# Antibody Fv interface with a Pocillopora pentraxin

Target, a pentraxin family member from Pocillopora (possibly a single domain): MPFQLFLLGYLLVFPAPRSIENYAMKYPAIPSDLSQLSLCFFVKVVTDQKLQSIFSYAKLDENDIYAESSPTETALGINDKHGSFNASVYDGAWHHLCFTWENTYGELRLYKNGQFEGQHMGFEVGYTVRSGGHLVLGQDQDTVGGGFELENTLNSQLAEVNMWDRVLSEKEIAAQYTNCRIPSGSVVTWSEFKTLTHGSVIVKH

Starting Fv: VH: EVQLQQSGPELVKPGASVKISCKASGYDFTYYNINWVKQSHGKNLEWIGLIDLTFGTTRYNQKFKGKATLTVDKSSRTAYMELLSLTSEDSAVYYCARRWHGNRYLDVWGAGTTVTVSS VL: DIQMTQTTSSLSASLGDRVTISCRASQDINDRLHWYQQKPDGTVNLLIFYANDLESGVPSRFSGSGSGTDYSLTISNLEQEDIATYFCQQKRNGIFTFGGGTKLEIK

The predicted pose of the binder on its target:
């Protein structure tokens, strides 16, 4: 358990009550088209037992990437296809989640707390994530950069959201969970979000 | 089996209100919302709004704000729609339909509730 | 709001025919076009989602095609049970809009 997380940086608090005004946004995001990705973050679901819409990325008018959790599942979506895993983060503790995906064989994997949780094969084979879209923390997007819907929001704490344009190894992922210092993402970097918050989102050190 | 059971036909007078129901069963409600759709004259379909059965979160088509009110009884998994200040323009069939929160389509529909406002 | 237009309001065809029903969006909807069948008794079923994905349990004689603003529903080998009104639908900016419907009759 990464109990030193708060000593090295900041976290974002998406407080109750849920609001479509509470988010962090980067535009333009993702500097080049992706045929591979790894998306990792720490999340703590506080008292809310509702769906947590953690991450969304949209270039056209839909979610090209989204990440979400429910009391029973954790999922990554790509090109409107939902890839779910039977993994829960709803116990009030900090959890580390990493998704990896590549478009040659369509291998989508989830790691929870440094451990492999499962995979889907044939997931969005041949799809390419387009660069230069809107990246939003705490909201799903029904249109590019907007279309926020109260049912698809976040009420949790979030830290170290990073993305790479490659599939991280299991060793690299496990090290993120056990390391007091998390590597910066190559295409999405956590340090950028500190000044990109809206609404009642709290930057906490 | 997934089912949306709607209440029976309503015959009401102008100026009155009516409350119709949609009871959901056979699926995990956490990921779905209930959407209400009006069908006028057997033709035109119009989206009224949605409600989350688990959380009671609502969103409305602006056209129907002030006309329709959506509520939920979470313990019975029943969504309600109340229509206020009825006129003949409100005579229609009203459907409830579920949507997975990430989809842009309505995958299961109720049988519809006919509301007739006597002229 | 995005306007959905089904220019053919009523269509007659014979059993065994191939029928095509058209739907046009007022702007590009990126294949986010869905088709519903409303039977004469009022029962509504989803047929096709995201332009060409067939809903589970729907007969393979139904297919969808199109892109951008122009979409079609095709029914091959028309059967008696296909007497219905067919609606297209899209959702954008949180707002659902439907086509005016195409009523299919068999003669």
């Amino acid at each position: 358990m990464p109990f030193q997380l708060f000593l090295l940086g900041y976290l974002l608090v998406f407080p109750a009550p849920r609001s479509i005004e509470n988010y962090a946004m980067k535009y333009p995001a993702i500097p080049s088209d992706l045929s591979q990705l790894s998306l990792c973050f720490f999340v703590k679901v506080v008292t809310d037992q509702k769906l947590q819409s953690i991450f969304s990325y949209a270039k056209l008018d839909e979610n090209d990437i989204y990440a979400e959790s429910s009391p029973t599942e954790t999922a990554l979506g790509i090109n409107d296809k939902h890839g779910s895993f039977n993994a829960s983060v709803y116990d009030g503790a900090w959890h580390h989640l990493c998704f990896t995906w590549e478009n040659t064989y369509g291998e989508l994997r989830l790691y929870k707390n440094g451990q492999f949780e499962g995979q889907h094969m044939g997931f969005e084979v041949g799809y390419t994530v387009r660069s230069g879209g809107h990246l939003v923390l705490g909201q799903d997007q029904d249109t590019v950069g907007g279309g926020f819907e109260l049912e698809n929001t976040l009420n949790s704490q979030l830290a170290e959201v990073n993305m790479w344009d490659r599939v991280l190894s299991e060793k690299e992922i496990a090290a993120q969970y056990t390391n007091c210092r998390i590597p910066s993402g190559s295409v999405v970097t956590w340090s950028e979000f500190k000044t990109l918050t809206h609404g009642s989102v709290i930057v906490k050190h | 089996e997934v089912q949306l059971q709607q209440s029976g036909p309503e015959l009401v007078k102008p100026g009155a209100s009516v409350k119709i129901s949609c009871k959901a069963s056979g699926y995990d409600f956490t990921y779905y919302n209930i959407n209400w759709v009006k069908q006028s004259h057997g033709k035109n379909l119009e989206w009224i709004g949605l409600i989350d059965l688990t959380f009671g979160t609502t969103r409305y088509n602006q056209k129907f704000k002030g006309k329709a009110t959506l509520t939920v009884d979470k313990s019975s998994r029943t969504a309600y729609m109340e229509l206020l200040s009825l006129t003949s323009e409100d005579s229609a069939v009203y459907y409830c339909a579920r949507r997975w929160h990430g989809n842009r389509y309505l995958d299961v529909w109720g049988a519809g509730t006919t509301v007739t406002v006597s002229s | 709001d995005i306007q959905m237009t089904q220019t053919t309001s009523s269509l007659s065809a014979s059993l065994g025919d191939r029928v095509t029903i058209s739907c046009r969006a007022s702007q590009d909807i990126n294949d986010r076009l869905h088709w519903y069948q409303q039977k004469p008794d009022g029962t509504v079923n989803l047929l096709i989602f995201y332009a060409n994905d067939l809903e589970s349990g729907v007969p393979s004689r139904f297919s969808g095609s199109g892109s951008g603003t122009d979409y079609s529903l095709t029914i091959s080998n028309l059967e008696q049970e296909d007497i219905a009104t067919y609606f297209c639908q899209q959702k954008r900016n949180g707002i659902f809009t439907f086509g005016g419907g195409t009523k299919l009759e068999i003669k």

The site was largely acidic, spanning Asp61–Asn63, Tyr66 and Glu68, Asn79–His82, Asp140 and Asp142, and Glu149–Asn152, along with Arg18, Lys50 and Leu51. Binder residues are marked HC (heavy chain) or LC (light chain), and unmarked residues are the target's. Numbering is sequential along each chain.

All structures and binding effects were computed, not measured, and may be mistaken. Each variant was built on and compared with the template, the best design up to that point. The first template, the starting Fv, could not be placed reliably on the target.

## CDR-H1, CDR-H2 and the light-chain loops

HC Phe55 to Asn with LC Gly94 to Leu was predicted to be deleterious. The pair exchanged an aromatic ring for an amide in CDR-H2 and added bulk to CDR-L3. Neither design had a dependable pose, so contacts could not explain the result.

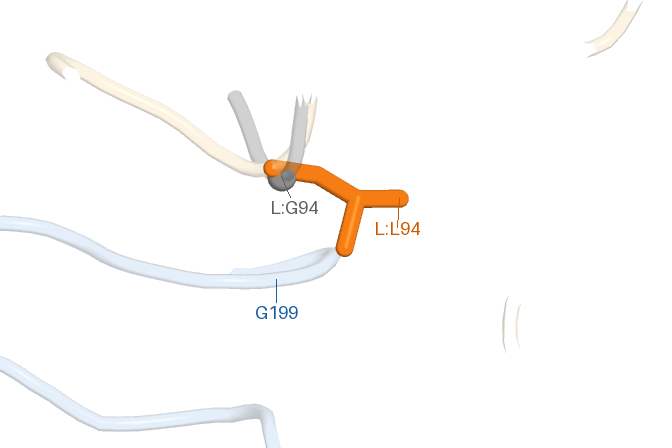
LC Gly94 to Leu near target Gly199, with the old binder laid onto the new pose (old residue gray, new orange, target blue). In every panel, a dashed line is a polar contact in that particular model; the discussion ignores those that don't recur across predictions.

Computed binding went down with HC Tyr31 to Phe and LC Arg32 to Gly. One removed a hydroxyl and the other a positive charge, but the binding mode remained unresolved, and so did the cause.

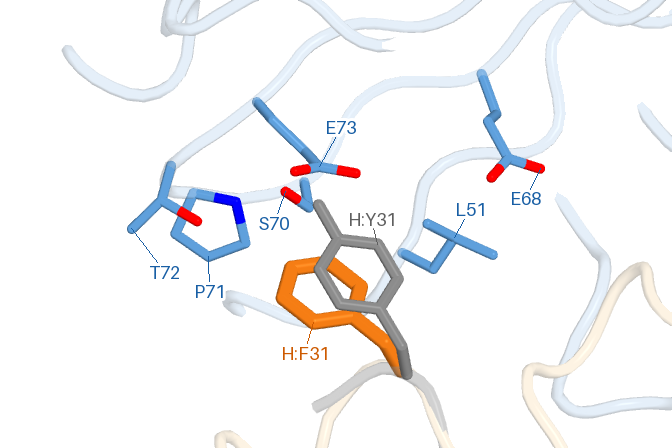
HC Tyr31 to Phe, with target Leu51, Glu68, Ser70 and Pro71.

## CDR-H3

HC Gly102 to Lys produced a large increase in predicted affinity. The Fv now took a defined pose, with the lysine lying against Tyr66 and forming a salt bridge to Asp140. Unlike glycine, it could reach both the ring and the carboxylate, which probably anchored the loop. This variant became the template.

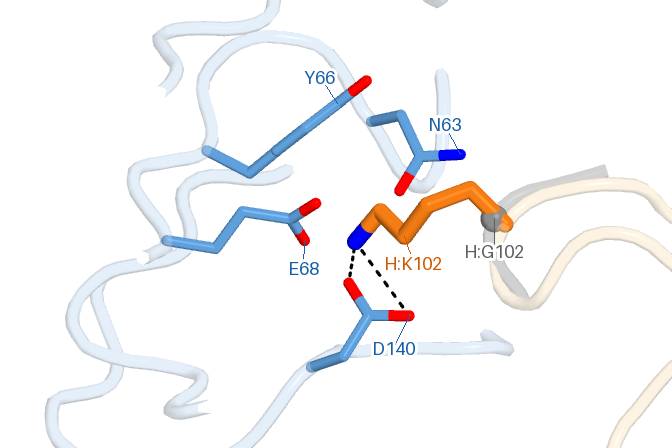
HC Gly102 to Lys, with target Asn63, Tyr66, Glu68 and Asp140.

Combining HC Arg99 to Tyr and HC His101 to Tyr was predicted to be strongly deleterious. The arginine had only grazed Glu151, while the histidine had rested on Leu51 and hydrogen-bonded to Glu68. With two tyrosines, the pose became uncertain again. Lost charge or added bulk could have been responsible.

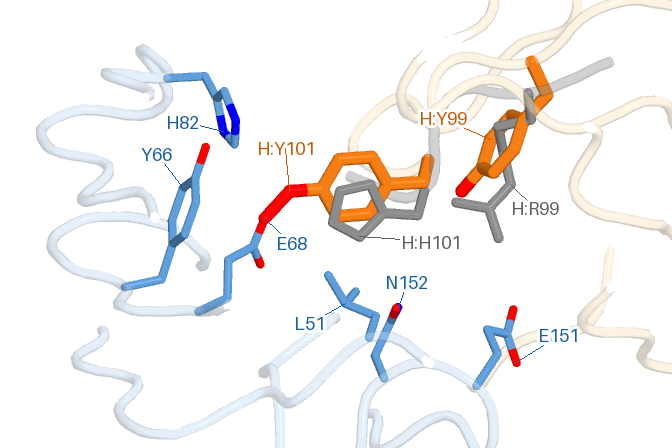
HC Arg99 to Tyr and HC His101 to Tyr, with target Leu51, Glu68, Glu151 and Asn152.

With HC Arg99 to Met alone, predicted affinity decreased. Methionine made no lasting target contact, and HC Lys102 lost its packing on Asp140 while gaining a hydrogen bond to Asn63. Despite its marginal contact with Glu151, the arginine may have complemented the acidic surface or supported the loop's shape.

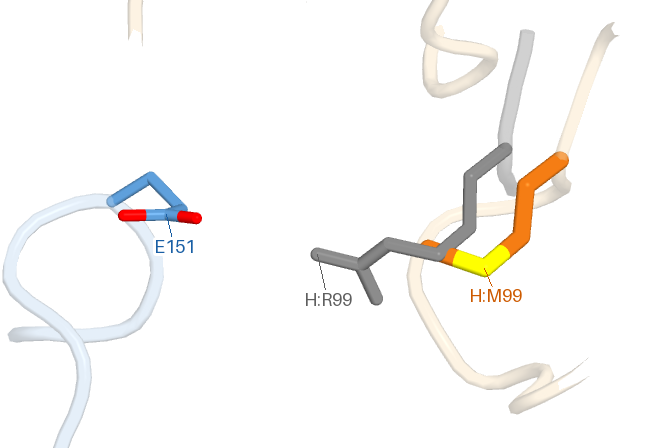
HC Arg99 to Met, with target Glu151.

HC Tyr31 to Val plus HC His101 to Lys sent computed binding sharply down. Valine lost the tyrosine's packing on Leu51 and Ser70 and its hydrogen bond to Ser70. Lysine lay against Glu151 and Asn152, giving up the histidine's contacts with Leu51 and Glu68. Uncovering Leu51 plausibly mattered, though the two effects were not separated.

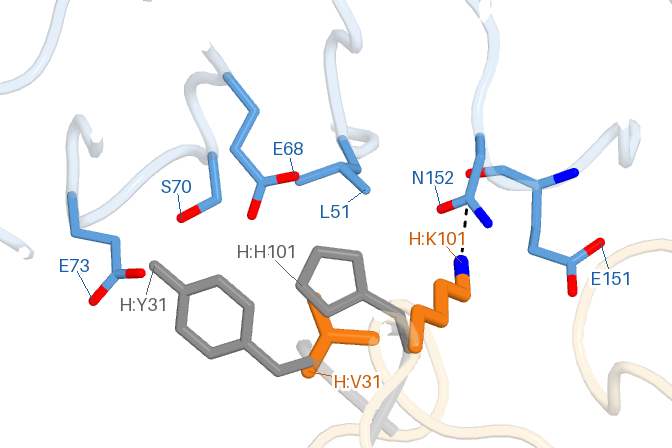
HC Tyr31 to Val and HC His101 to Lys, with target Leu51, Glu68, Ser70, Glu151 and Asn152.

## CDR-L3 and the edge of CDR-H2

LC Lys91 to Ser lowered predicted affinity. The short, uncharged serine could not replace the salt bridge to Asp142, the likeliest cause. Contacts elsewhere also shifted, including loss of the hydrogen bond from HC Tyr31 to Ser70.

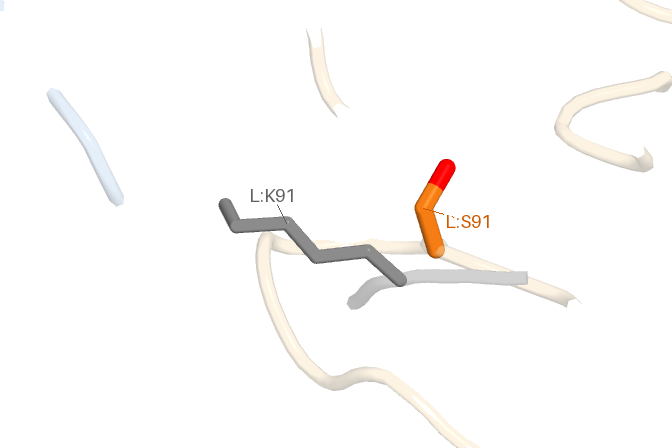
LC Lys91 to Ser, with the old binder laid onto the new pose.

HC Thr58 to Ser was predicted to be neutral and was not kept. Threonine had no persistent target contact and serine only brushed Leu150, suggesting that the methyl group mattered little.

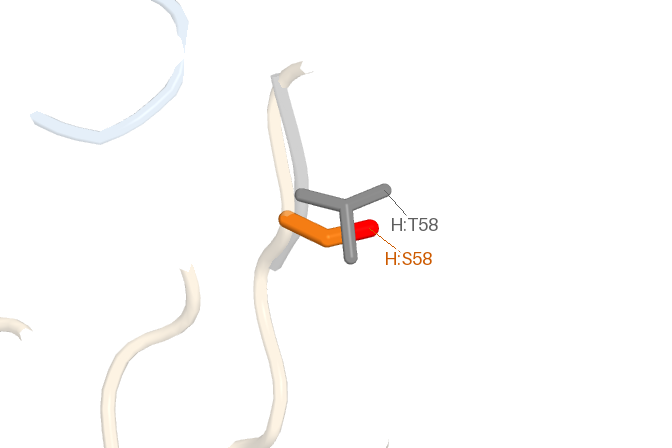
HC Thr58 to Ser, with no target residue close enough to draw.

For LC Arg92 to Ser with LC Gly94 to Ser, computed binding fell. LC Ser92 lost the arginine's salt bridge to Glu62 and scarcely reached Asp142. LC Ser94 kept the backbone hydrogen bond to Asp142 and added packing and a hydrogen bond with Glu149. The lost charge pair may have outweighed these gains.

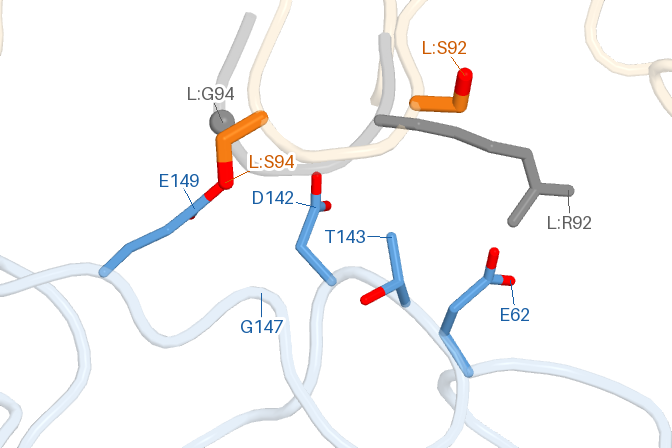
LC Arg92 to Ser and LC Gly94 to Ser, with target Glu62, Asp142 and Glu149.

## CDR-H2 and its partner loops

HC Phe55 to Tyr together with LC Arg32 to Lys was predicted to be beneficial. Where phenylalanine had leaned on Lys50, tyrosine hydrogen-bonded to Arg18 and packed against Leu150 and Glu151. LC Lys32 kept the arginine's salt bridge to Asp80 and traded the one to Asp61 for hydrogen bonds with Asn79. Either set of new polar contacts could have helped, and both substitutions entered the template.

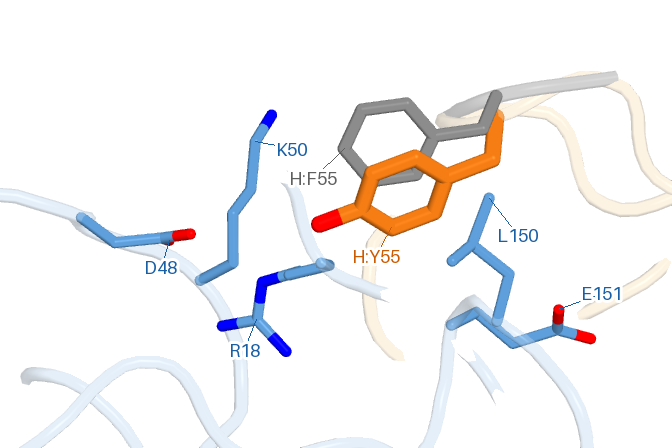
HC Phe55 to Tyr, with target Arg18, Lys50, Leu150 and Glu151 and the old binder laid onto the new pose.

Predicted affinity increased with HC Asp52 to Tyr and HC Asn103 to Gly. The aspartate had held a negative charge beside Glu151. Tyrosine instead packed against Glu149 and Glu151 and hydrogen-bonded to Glu149 and Asn152. HC residues 55–57 gained backbone hydrogen bonds to Glu151, although HC Tyr55 lost its bond to Arg18 and HC Arg59 its salt bridge to Asp142. Relief of repulsion was a plausible cause. Neither residue at HC 103 steadily touched the target, but glycine may have helped indirectly. Both substitutions were carried forward.

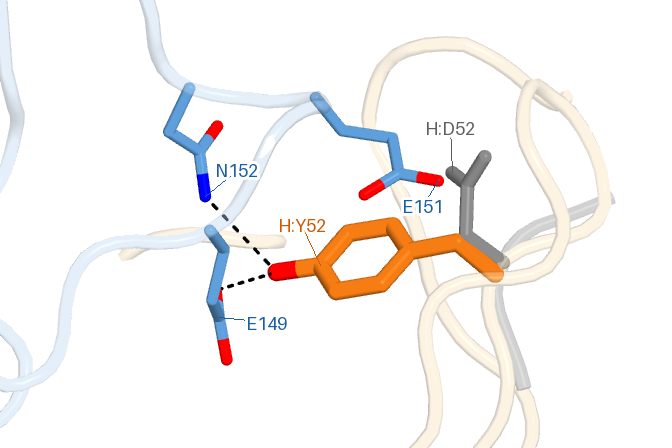
HC Asp52 to Tyr, with target Glu149, Glu151 and Asn152.

Pairing HC Tyr31 to Asn with HC Thr57 to Asn reduced computed binding. HC Asn31 only skimmed Leu51, where the ring had covered Leu51 and Ser70. HC Asn57 kept the backbone hydrogen bond to Glu151 but not threonine's side-chain bond, and HC Gly56 lost its bond to that glutamate. Losses at either position could have accounted for the decline.

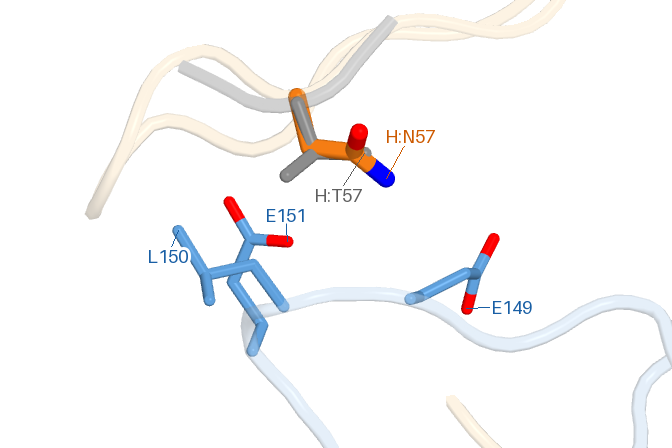
HC Thr57 to Asn, with target Glu149, Leu150 and Glu151.

## CDR-H3 with CDR-H2 and CDR-L2

The variant carrying HC Tyr52 to Asp and HC Lys102 to Arg had lower predicted affinity. Aspartate restored the like charge beside Glu151 and gave up the hydrogen bonds to Glu149 and Asn152. Arginine preserved most of the lysine's contacts and added a salt bridge to Glu68, so the reversion seemed the likelier cause, though it was not tested alone.

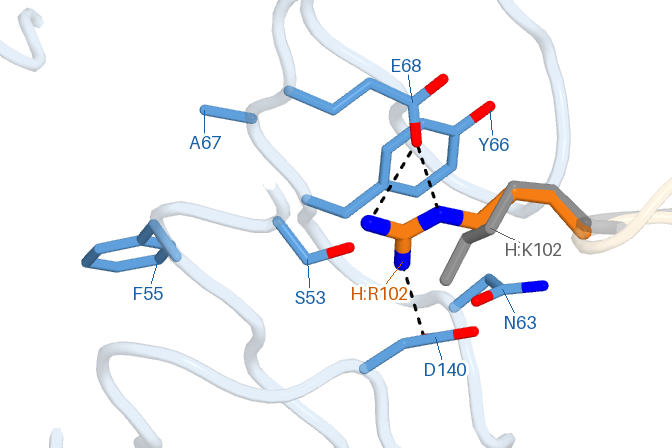
HC Lys102 to Arg, with target Asn63, Tyr66, Glu68 and Asp140.

HC Tyr55 to Phe with HC Lys102 to His left computed binding essentially unchanged. Phenylalanine retained the ring's packing but lost a hydrogen bond to Lys50. Histidine still lay against Tyr66 and Asp140, with hydrogen bonds to Glu68 and Asp140 replacing the salt bridge. Unless the effects cancelled, neither the hydroxyl nor a full positive charge was essential here. The template was retained.

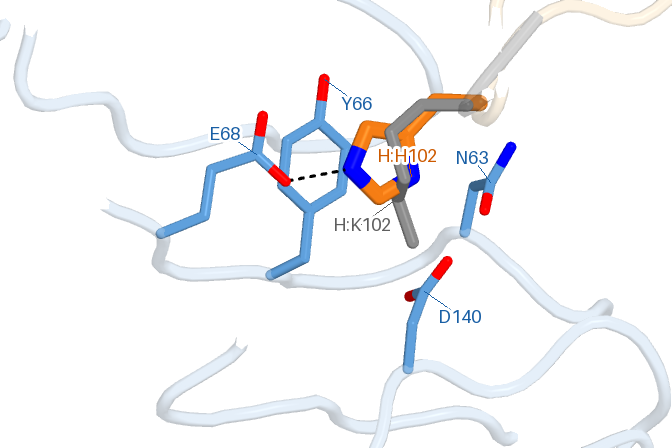
HC Lys102 to His, with target Asn63, Tyr66, Glu68 and Asp140.

HC Arg104 to Lys plus LC Asp53 to Tyr was predicted to be neutral. Lysine maintained the salt bridges to Asp61, Glu62 and Asp80, suggesting that either basic residue suited this cluster. Tyrosine replaced the aspartate's salt bridge to Lys81 with packing. Neither substitution was adopted.

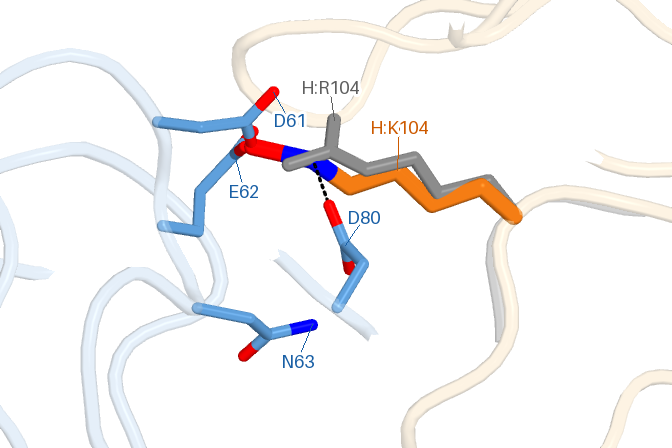
HC Arg104 to Lys, with target Asp61, Glu62, Asn63 and Asp80.

## The whole interface

The best design combined HC Asp52 to Tyr, HC Phe55 to Tyr, HC Gly102 to Lys, HC Asn103 to Gly and LC Arg32 to Lys. Its interface was confidently modelled, and its predicted binding was far better than that of the starting Fv.

Final Fv: VH: EVQLQQSGPELVKPGASVKISCKASGYDFTYYNINWVKQSHGKNLEWIGLIYLTYGTTRYNQKFKGKATLTVDKSSRTAYMELLSLTSEDSAVYYCARRWHKGRYLDVWGAGTTVTVSS VL: DIQMTQTTSSLSASLGDRVTISCRASQDINDKLHWYQQKPDGTVNLLIFYANDLESGVPSRFSGSGSGTDYSLTISNLEQEDIATYFCQQKRNGIFTFGGGTKLEIK

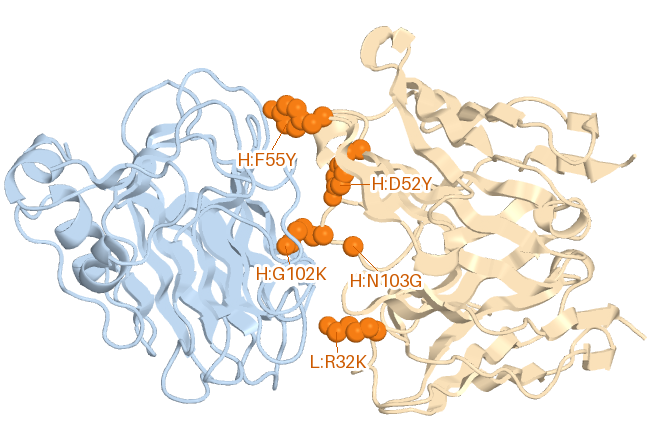
The final complex, with the target pale blue, the binder pale orange and side chains that differ from the start as orange spheres.

The predictions favored a side chain at HC 102 that packed against Tyr66 and bonded to Asp140. Lysine there gave the largest gain, and histidine appeared tolerable. They also favored basic residues facing the target's carboxylates, at HC 99 and 104 and LC 32, 91 and 92.

Around these charges, the preferred designs carried rings: HC Tyr31 and HC His101 on Leu51, HC Tyr52 against Glu149 and Glu151, and tyrosine or phenylalanine at HC 55. HC Gly56 and HC Thr57 supplied hydrogen bonds to Glu151.

The predictions argued against an acid beside Glu151, small residues at HC 31, tyrosine or lysine at HC 101, and removing the charge at HC 99, LC 91 or LC 92. Of these cautions, only those for HC 99 and LC 91 rested on single substitutions.